The target is the regulatory protein RecX from a Prevotellaceae bacterium.

Target sequence: MKSNDFESLYRRAGAYCARRETCRGDLEKKFRAADIDPDLIDRVLQRLEDEKFIDEQRYARAFVHDKAAFARWGRIKIRNALRLKGISRENIAIALEEEIDEKTYRQTLRDLLAAKLRTLKFDPSDRRATYLAAQKLARFAASRGFEAEAVFSEIDHLSAL

Starting minibinder: MSSEIKEIVRKLFEIAYEAFQESLERAAGGEEDEAEALEMFDKDLSLVIKVLLELEQEEEEEE

Predicted complex (target, then binder):
């Protein structure tokens, strides 16, 4: 049986934070889903922040690193996801700047575009088929959240096209 | 071969990209708003392609 008083909730939330990096927004959602009193939620979250169990910038950096390196997301998608979690615009910008290596980012994008293009079977002499292939490539890059300048730059570097 | 597809992608991205980004910047929501923005982007690209094909057909008929 779980108690919802401050000390019990704080200890359980602290243990959760020790196992995984989380943010205020995500924890708040969990507490609200458990129908916990909003004033209690605010007090627990503030204590966790004061003691650095949660840290907005630390979370944002970990998120950016994970999504850019392993999910292979572009900056636009990463930024939007962090905004939805309640991370400040300033901390998002810092995390994107510090955690994304531009050369690695551009190589990831080039690899993704090349792989996607290889899946598109079309007759290059057929104008309509070529436009439809281009649409699929553009939609793919947009869905992964890459900015237009990066996409255009890396398309220029694709070989055999 | 690749030159044509690169130019088409650039044109489509340039025409539609600001609208897509503006839609995301104004949206407050999560996955649903992103899906709507991407759907609108795809529709914009389809329209651009339709226009490009029509213009190319008109040029060929004039020759």
């Amino acid at each position: 049986m779980k108690s919802n008083d401050f000390e019990s909730l704080y200890r359980r939330a602290g243990a959760y934070c020790a196992r995984r990096e989380t943010c205020r927004g995500d924890l708040e959602k969990k507490f609200r889903a458990a129908d916990i009193d909003p004033d209690l939620i605010d007090r627990v979250l503030q204590r966790l922040e004061d003691e650095k169990f949660i840290d907005e910038q630390r979370y944002a950096r970990a998120f950016v690193h994970d999504k850019a390196a392993f999910a292979r997301w572009g900056r636009i998608k990463i930024r939007n996801a962090l905004r939805l979690k309640g991370i400040s615009r300033e901390n998002i910008a810092i995390a994107l700047e510090e955690e994304i290596d531009e050369k690695t980012y551009r190589q990831t994008l080039r690899d993704l575009l090349a792989a996607k293009l290889r899946t598109l079977k079309f007759d290059p002499s057929d104008r309509r088929a070529t436009y439809l292939a281009a649409q699929k490539l553009a939609r793919f890059a947009a869905s992964r959240g890459f900015e237009a300048e990066a996409v255009f730059s890396e398309i220029d570097h694709l070989s055999a096209l | 071969m690749s030159s044509e597809i690169k130019e088409i992608v650039r044109k489509l991205f340039e025409i539609a990209y600001e609208a897509f980004q503006e839609s995301l910047e104004r949206a407050a929501g999560g996955e649903e708003d992103e899906a709507e923005a991407l759907e609108m982007f795809d529709k914009d690209l389809s329209l651009v392609i339709k226009v490009l094909l029509e213009l190319e057909q008109e040029e060929e008929e004039e020759e």

Every structure and every effect on binding described here comes from a computer's prediction of the interface, and none has been measured.

## Mutant 1

Do the binder substitutions Tyr17→Met, Phe41→Trp and Leu53→Tyr damage binding to RecX?

Prediction: They do; binding suffers badly compared with the starting design, which remains the reference, meaning the best design so far. Tyr17 normally rests against target Ile76, Glu147 and Ala148, Phe41 against target Ala142, and Leu53 against target Arg127, Arg128 and Tyr131. The mutant cannot be placed reliably, so its contacts offer no explanation.

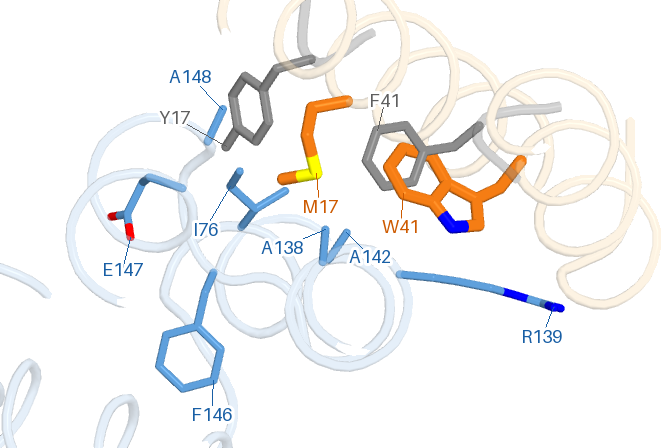
Tyr17→Met and Phe41→Trp near target Ile76, Ala142 and Glu147, with old side chains gray, new ones orange and target residues blue. Only one of the repeated predictions is pictured each time, with dashes for its possible hydrogen bonds; the description keeps to bonds found in a majority of the models.

## Mutant 2

Is the Phe13→Leu mutant worse at binding than the reference?

Prediction: Yes, it is worse. Phe13, on the binder's first helix, lies against target Ala138, Ala148, Val151 and Phe152, whereas leucine reaches only Phe152. The binder shifts, its Tyr17 gaining contacts and its Ile5 losing them. The smaller side chain probably fills this hydrophobic patch less well in the starting design.

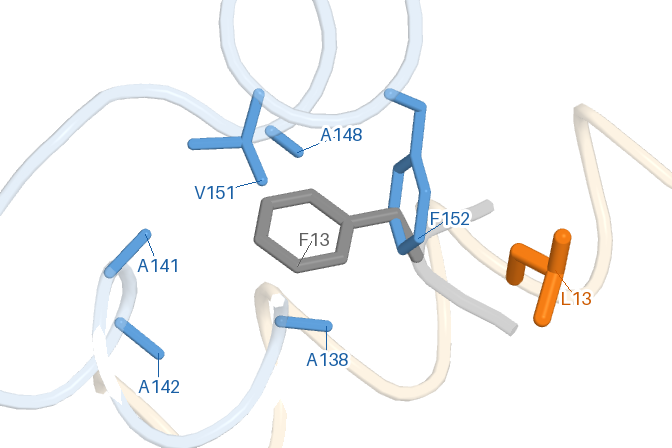
Phe13→Leu among target Ala138, Ala148, Val151 and Phe152.

## Mutant 3

Tighter or looser binding after Ser2→Asn, Lys6→Arg and Leu38→Lys?

Prediction: Looser. Position 2 hardly engages RecX either way. As the binder shifts, Arg6 trades lysine's contacts with target Ile155 and Leu158 for a salt bridge to target Asp156. Lys38 loses leucine's packing against target Ala142 and Ser143 and puts a positive charge beside target Arg139, which may contribute to the decline.

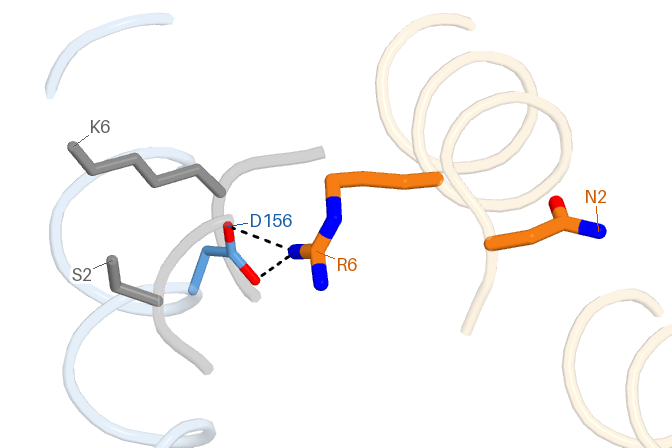
Lys6→Arg and Ser2→Asn with target Asp156, the old binder overlaid on the new pose.

## Mutant 4

Do Arg10→Leu, Glu25→Ile and Ala27→Leu weaken binding?

Prediction: Yes, greatly. In the reference, Arg10 touches target Phe152 and forms a salt bridge with target Asp156. Glu25 grazes target Arg83, to which the binder's Ala27 makes a backbone hydrogen bond. Leucine cannot keep the salt bridge, a plausible cost, but no dependable structure emerges to check this.

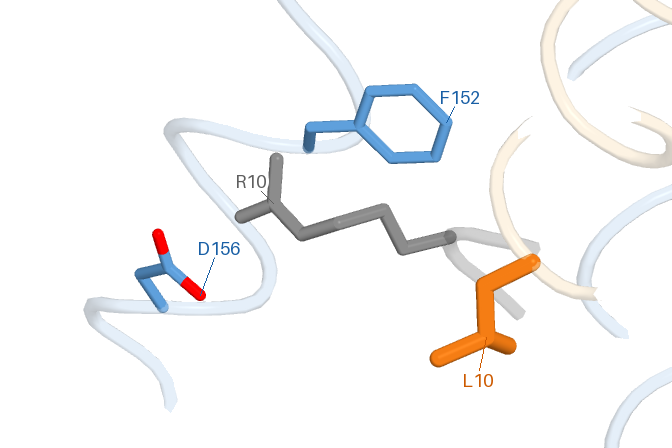
Arg10→Leu beside target Phe152 and Asp156, with the mutant overlaid on the reference pose.

## Mutant 5

Where does the mutant with Ile8→Val, Leu24→Val and Ile49→Ser land relative to the reference?

Prediction: Far below it. Ile8 and Ile49, on different binder helices, both lean on target Tyr131, while Leu24 makes a backbone hydrogen bond to target Arg83. Each substitution removes hydrophobic bulk, which may loosen the fit, although the mutant's position on RecX is uncertain.

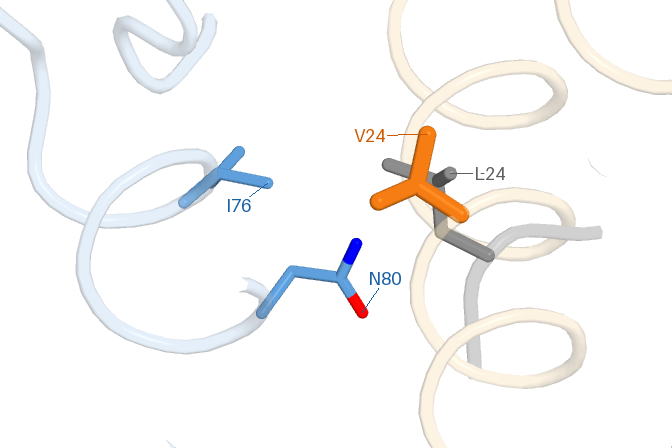
Leu24→Val near target Ile76 and Asn80, with the mutant overlaid on the reference pose.

## Mutant 6

Do Lys6→Gln, Val9→His and Tyr17→Val damage binding?

Prediction: They do; binding suffers. Gln6 finds no lasting partner. Val9 sits against target Ala134, Leu137 and Ile155, but histidine meets target Phe152 instead as the binder moves. Val17 only brushes target Ala142 and Ala148, giving up tyrosine's broader contact. Poorer packing along the first helix is a likely explanation.

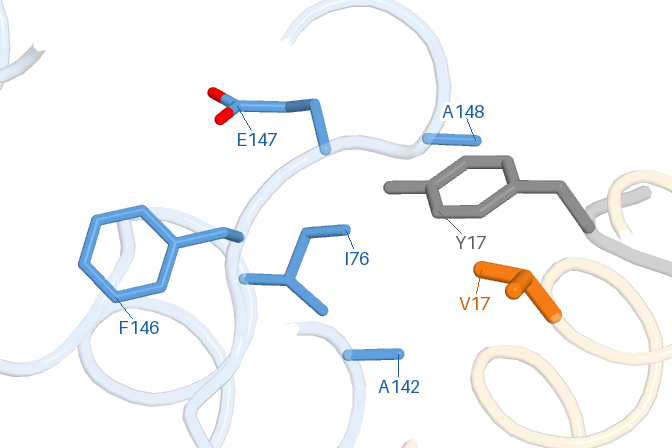
Tyr17→Val near target Ile76, Ala142, Glu147 and Ala148.

## Mutant 7

Is the mutant with Ser3→Thr, Lys6→Ile and Tyr17→Lys worse at binding than the reference?

Prediction: Yes, much worse. Ser3 has no stable contact to lose, while Lys6 engages target Ile155 and Leu158, and Tyr17 covers the patch around target Ile76. No trustworthy complex results. Removing the ring at position 17 again accompanies a decline, though never as a lone substitution.

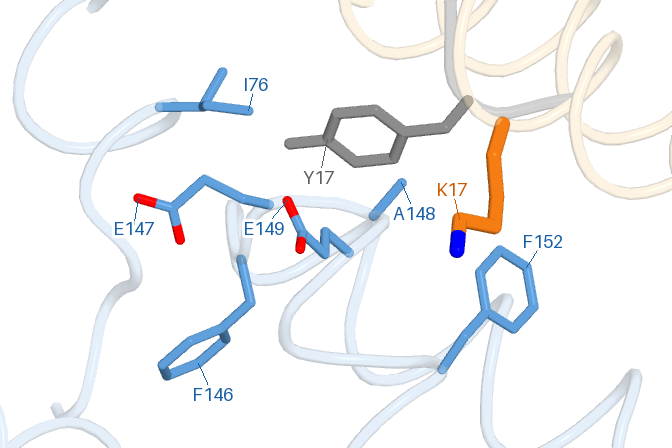
Tyr17→Lys near target Ile76, Glu147, Ala148 and Glu149.

## Mutant 8

Tighter or looser binding after Leu38→Gln, Phe41→Tyr and Asp42→Glu?

Prediction: Much looser. On the reference's second helix, Leu38 and Phe41 cover target Ala142, and Asp42 hydrogen-bonds to target Gln135. The mutant has no well-defined placement. Polar groups may be costly to bury against an alanine, and the longer glutamate may disturb the hydrogen bonding.

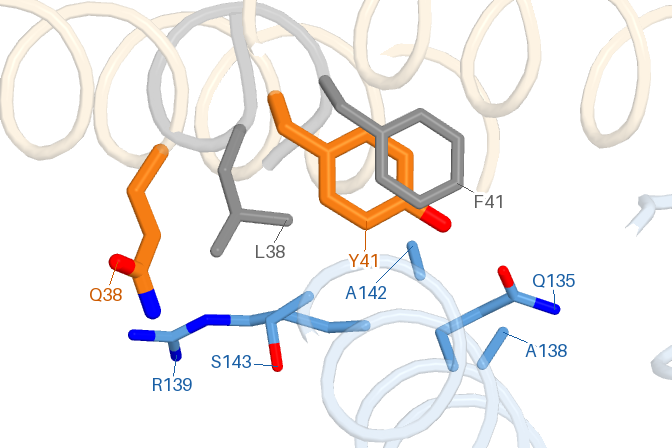
Leu38→Gln and Phe41→Tyr facing target Arg139, Ala142 and Ser143.

## Mutant 9

Do Val9→Tyr, Gln21→Glu and Ala28→Tyr weaken binding?

Prediction: Yes, severely. Val9 nestles against target Ala134, Leu137 and Ile155, Gln21 touches target Ile76, and the loop residue Ala28 skims target Arg83 and Leu84. Two large rings and a new charge may be hard to accommodate, but the modelled complex is too uncertain to say.

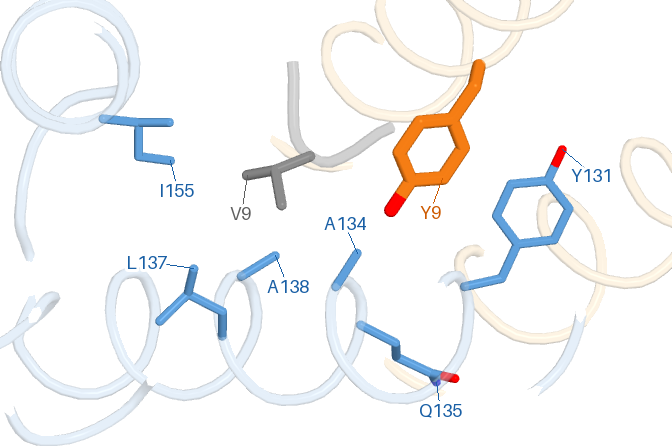
Val9→Tyr among target Ala134, Leu137 and Ile155, with the mutant overlaid on the reference pose.

## Mutant 10

Where does the Glu14→Arg mutant land relative to the reference?

Prediction: Above it, and it becomes the new reference. Arg14 keeps glutamate's contact with target Phe152 and also reaches target Glu149. A positive side chain probably suits that acidic neighbour better, although no salt bridge appears. The binder also shifts: its Phe13 gains target Ala134 and Gln135, its Tyr17 hydrogen-bonds to the backbone of target Ala141, and its Ile5 loses contacts.

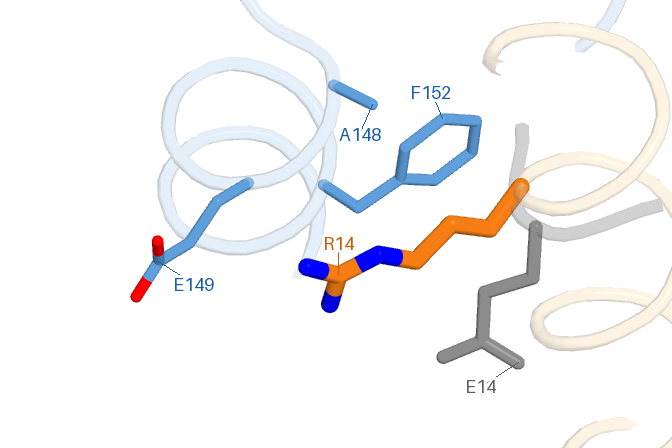
Glu14→Arg beside target Ala148, Glu149 and Phe152.

## Mutant 11

Do Lys6→Arg, Leu24→Asn and Phe41→Trp damage binding?

Prediction: They do, heavily. Lys6 and Leu24 make only glancing contact in this reference, whereas Phe41 presses against target Ala138, Arg139 and Ala142. As with mutant 1, which also carries Trp41, no reliable arrangement is found. Tryptophan may be too large here, but neither mutant isolates it.

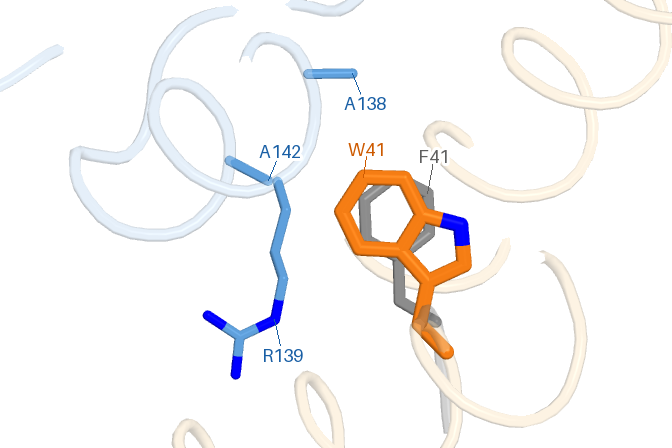
Phe41→Trp facing target Ala138, Arg139 and Ala142.

## Mutant 12

Is the mutant with Phe13→Leu, Leu38→Tyr and Ser46→Gln worse at binding than the reference?

Prediction: No, it is better, and all three substitutions join the reference. Leu13 keeps target Gln135 and Phe152 while exchanging Ala134 for Ala138. Tyr38 retains target Ser143 but not Ala142, and Gln46 loses serine's hydrogen bond to target Gln135. Elsewhere, binder Lys6 gains a hydrogen bond to the backbone of target Leu161. These mixed changes do not clearly explain the gain. Phe13→Leu alone is unfavorable in mutant 2, so its effect either depends on context or is outweighed here.

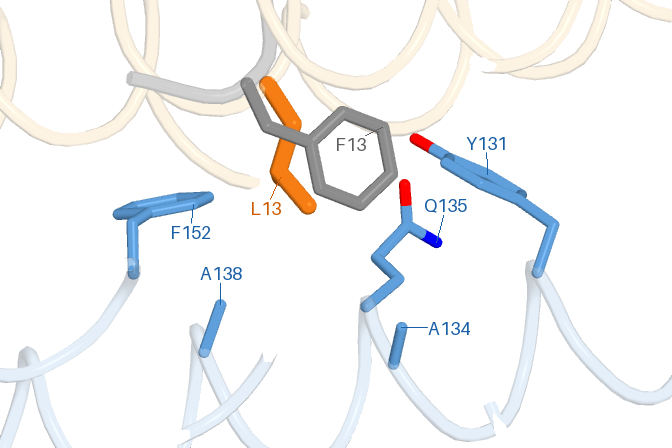
Phe13→Leu among target Ala134, Gln135, Ala138 and Phe152.

## Mutant 13

Tighter or looser binding after Gln21→Val, Glu56→Asp and Glu59→Ala?

Prediction: Far looser. Val21 still touches target Ile76 but lacks glutamine's hydrogen bond to the backbone of target Ala142. Asp56 keeps the salt bridge to target Arg128 and adds one to Arg127, while position 59 has little contact to lose. The extra bridge apparently cannot offset the losses, which include binder Lys6's hydrogen bond.

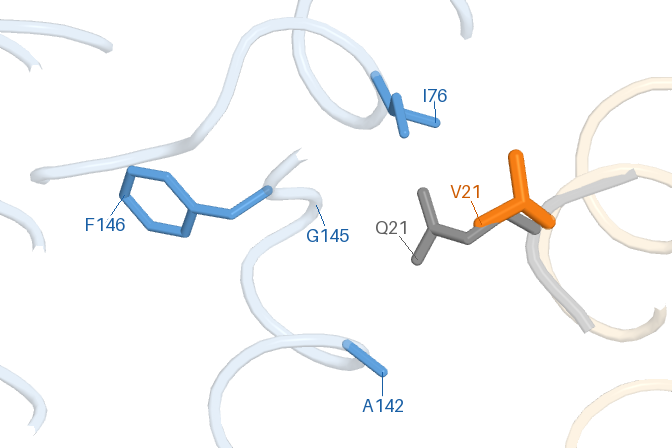
Gln21→Val near target Ile76, Ala142 and Phe146.

## Mutant 14

Does Gln21→Ile alone weaken binding?

Prediction: Yes, sharply. Like valine, isoleucine preserves the contact with target Ile76 but cannot hydrogen-bond to the backbone of target Ala142. The bond from binder Lys6 to target Leu161 also disappears again. This single substitution suggests that position 21 needs glutamine's polar amide as well as its packing.

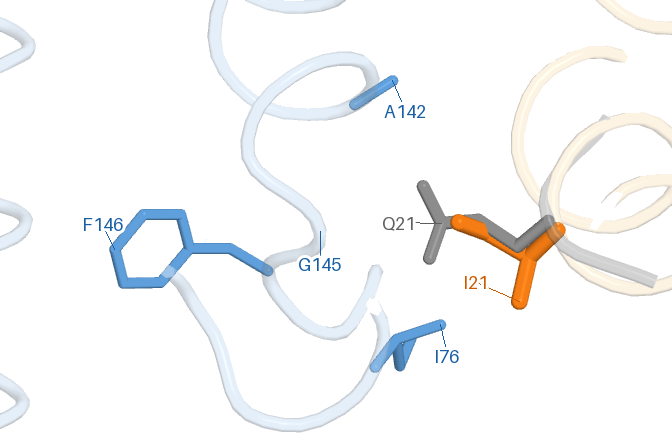
Gln21→Ile near target Ile76, Ala142 and Phe146.

## Mutant 15

Where does the mutant with Lys6→Gln, Ala28→Val and Leu45→Arg land relative to the reference?

Prediction: Above it, so all three substitutions carry forward. Gln6 gives up target Leu161 to touch target Arg127 and hydrogen-bond to Thr130. Val28 loses alanine's contact with target Asn80. Arg45 keeps leucine's packing against target Gln135 and Arg139 and adds hydrogen bonds to Gln135, while binder Val9 and Arg10 gain contacts with target Tyr131. Together these gains may outweigh the repulsion between Arg45 and target Arg139, but no single substitution can be credited.

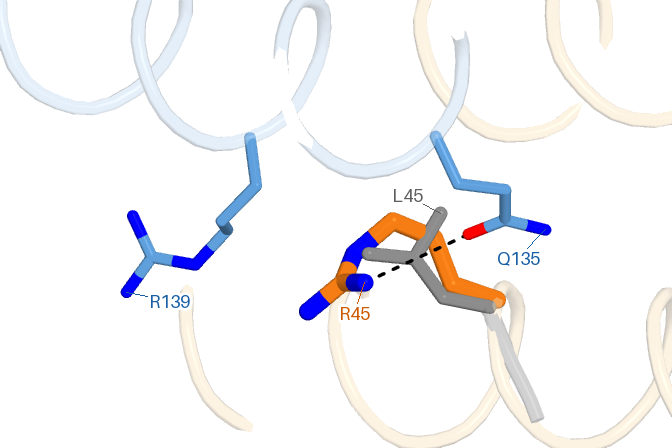
Leu45→Arg beside target Gln135 and Arg139.

## Mutant 16

Do Val9→Phe, Arg14→Lys and Arg45→Leu damage binding?

Prediction: They do; binding suffers. Phe9 adds contact with target Ala134 but loses the backbone hydrogen bond to target Tyr131. Lys14 gains a salt bridge to target Glu149. Leu45 removes the like charge near target Arg139, along with the side-chain hydrogen bond to target Gln135. Binder Met1 also lets go of target Arg127 and Arg128. The lost interactions seem to matter more than the improved charge pairing.

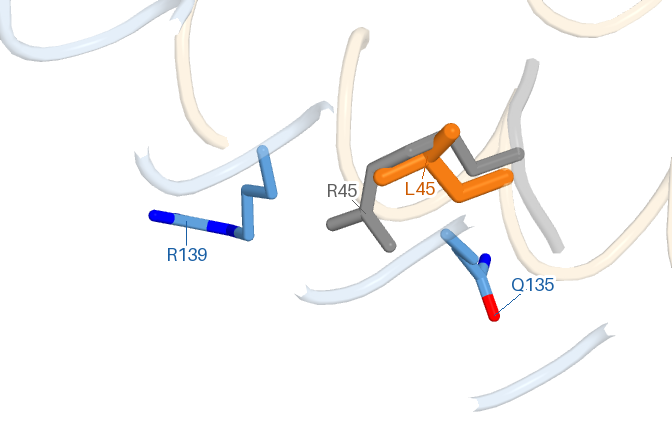
Arg45→Leu beside target Gln135 and Arg139.

## Mutant 17

Is the mutant with Glu25→Lys, Asp42→Phe and Arg45→Met worse at binding than the reference?

Prediction: Yes, far worse. In the reference, Glu25 forms a salt bridge with target Arg79, Asp42 forms one with target Arg139, and Arg45 hydrogen-bonds to target Gln135. The replacements are ill suited to these roles, and Lys25 reverses a charge, which may be why no convincing complex emerges.

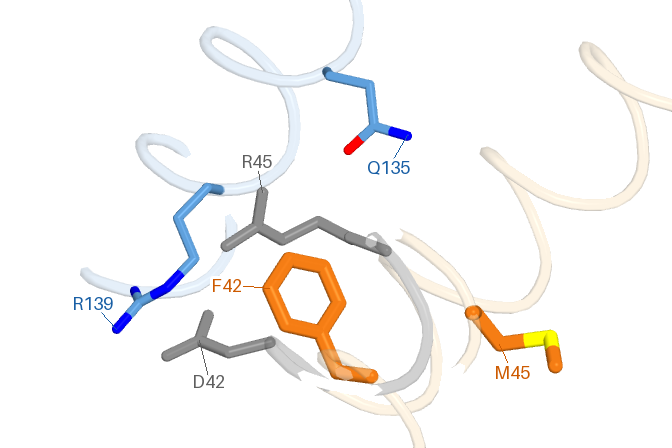
Arg45→Met and Asp42→Phe near target Gln135 and Arg139, with the mutant overlaid on the reference pose.

## Mutant 18

Tighter or looser binding after Phe41→Met, Arg45→Asp and Leu52→Tyr?

Prediction: Much looser. Phe41 lays its ring against target Arg139 and Ala142, while Leu52 only skims target Arg128 and Tyr131. Asp45 might seem a natural partner for target Arg139, but it lacks arginine's reach and hydrogen-bond donors. With the mutant's placement unresolved, the cause stays open.

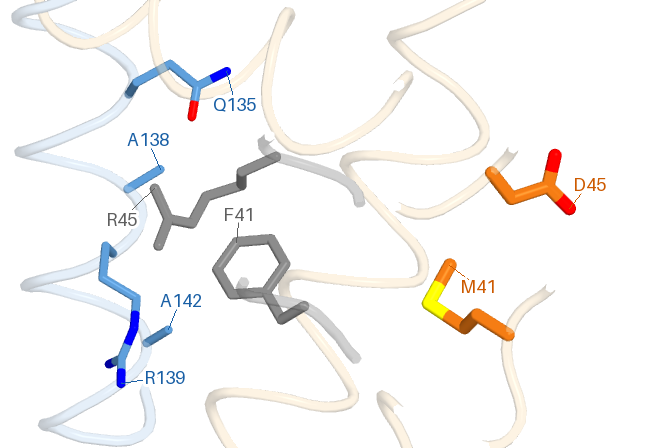
Arg45→Asp and Phe41→Met near target Gln135, Arg139 and Ala142, with the mutant overlaid on the reference pose.

## Mutant 19

Do Ser3→Lys, Gln21→Ile and Arg45→Gln weaken binding?

Prediction: Yes, greatly. Ser3 touches target Arg127, which could repel a lysine. Gln21 now hydrogen-bonds to the backbone of target Ala148, as isoleucine's side chain cannot, and Gln45 shortens the side chain facing target Gln135. The new contacts cannot be trusted, but mutant 14 makes Ile21 a likely contributor.

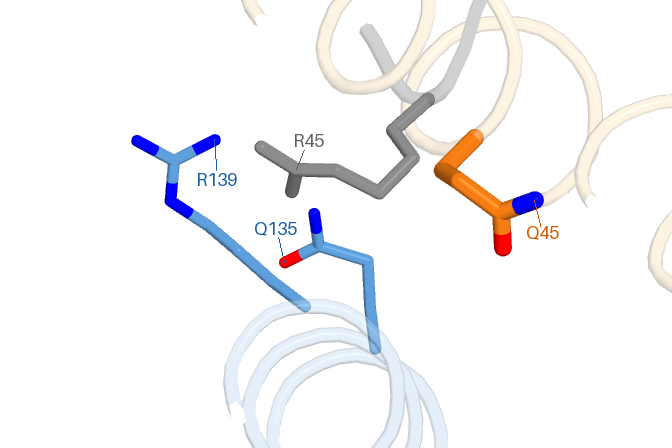
Arg45→Gln beside target Gln135 and Arg139.

## Which design comes out best?

Mutant 15 does, with predicted binding far better than that of the starting design. It carries Lys6→Gln, Phe13→Leu, Glu14→Arg, Ala28→Val, Leu38→Tyr, Leu45→Arg and Ser46→Gln.

Final sequence: MSSEIQEIVRKLLRIAYEAFQESLERAVGGEEDEAEAYEMFDKDRQLVIKVLLELEQEEEEEE

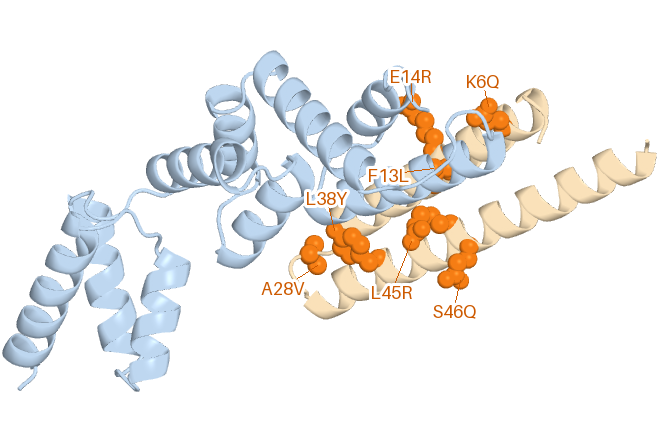
The whole final complex, with RecX pale blue, the binder pale orange and side chains that differ from the start shown as orange spheres.

## What does RecX want from a binder?

The predictions favor a hydrophobic and aromatic center, with binder Leu13, Tyr17, Phe20, Tyr38 and Phe41 covering the surface around target Ala138, Ala142, Ala148 and Phe152. The target's backbone here also offers hydrogen bonds, which binder Tyr17, Gln21 and Tyr38 take up. Single substitutions give the clearest support for glutamine at position 21 and for arginine over glutamate at position 14.

Around this center, the predictions favor polar partners. Binder Glu25, Asp42 and Glu56 pair with target Arg79, Arg139 and Arg128 respectively, and binder Arg10 pairs with target Asp156. Binder Gln6 and Arg45 hydrogen-bond to target Thr130 and Gln135, while binder Met1 and Val9 lie against target Tyr131.

The clearest thing to avoid is a branched hydrophobic residue at position 21. More tentatively, since these changes come in groups, the predictions disfavor replacing Tyr17 or Phe41, putting a ring at position 9, placing lysine or glutamine at position 38, and removing the charges at positions 10, 25 and 42. An added salt bridge does not ensure better predicted binding when packing or hydrogen bonds are lost alongside it.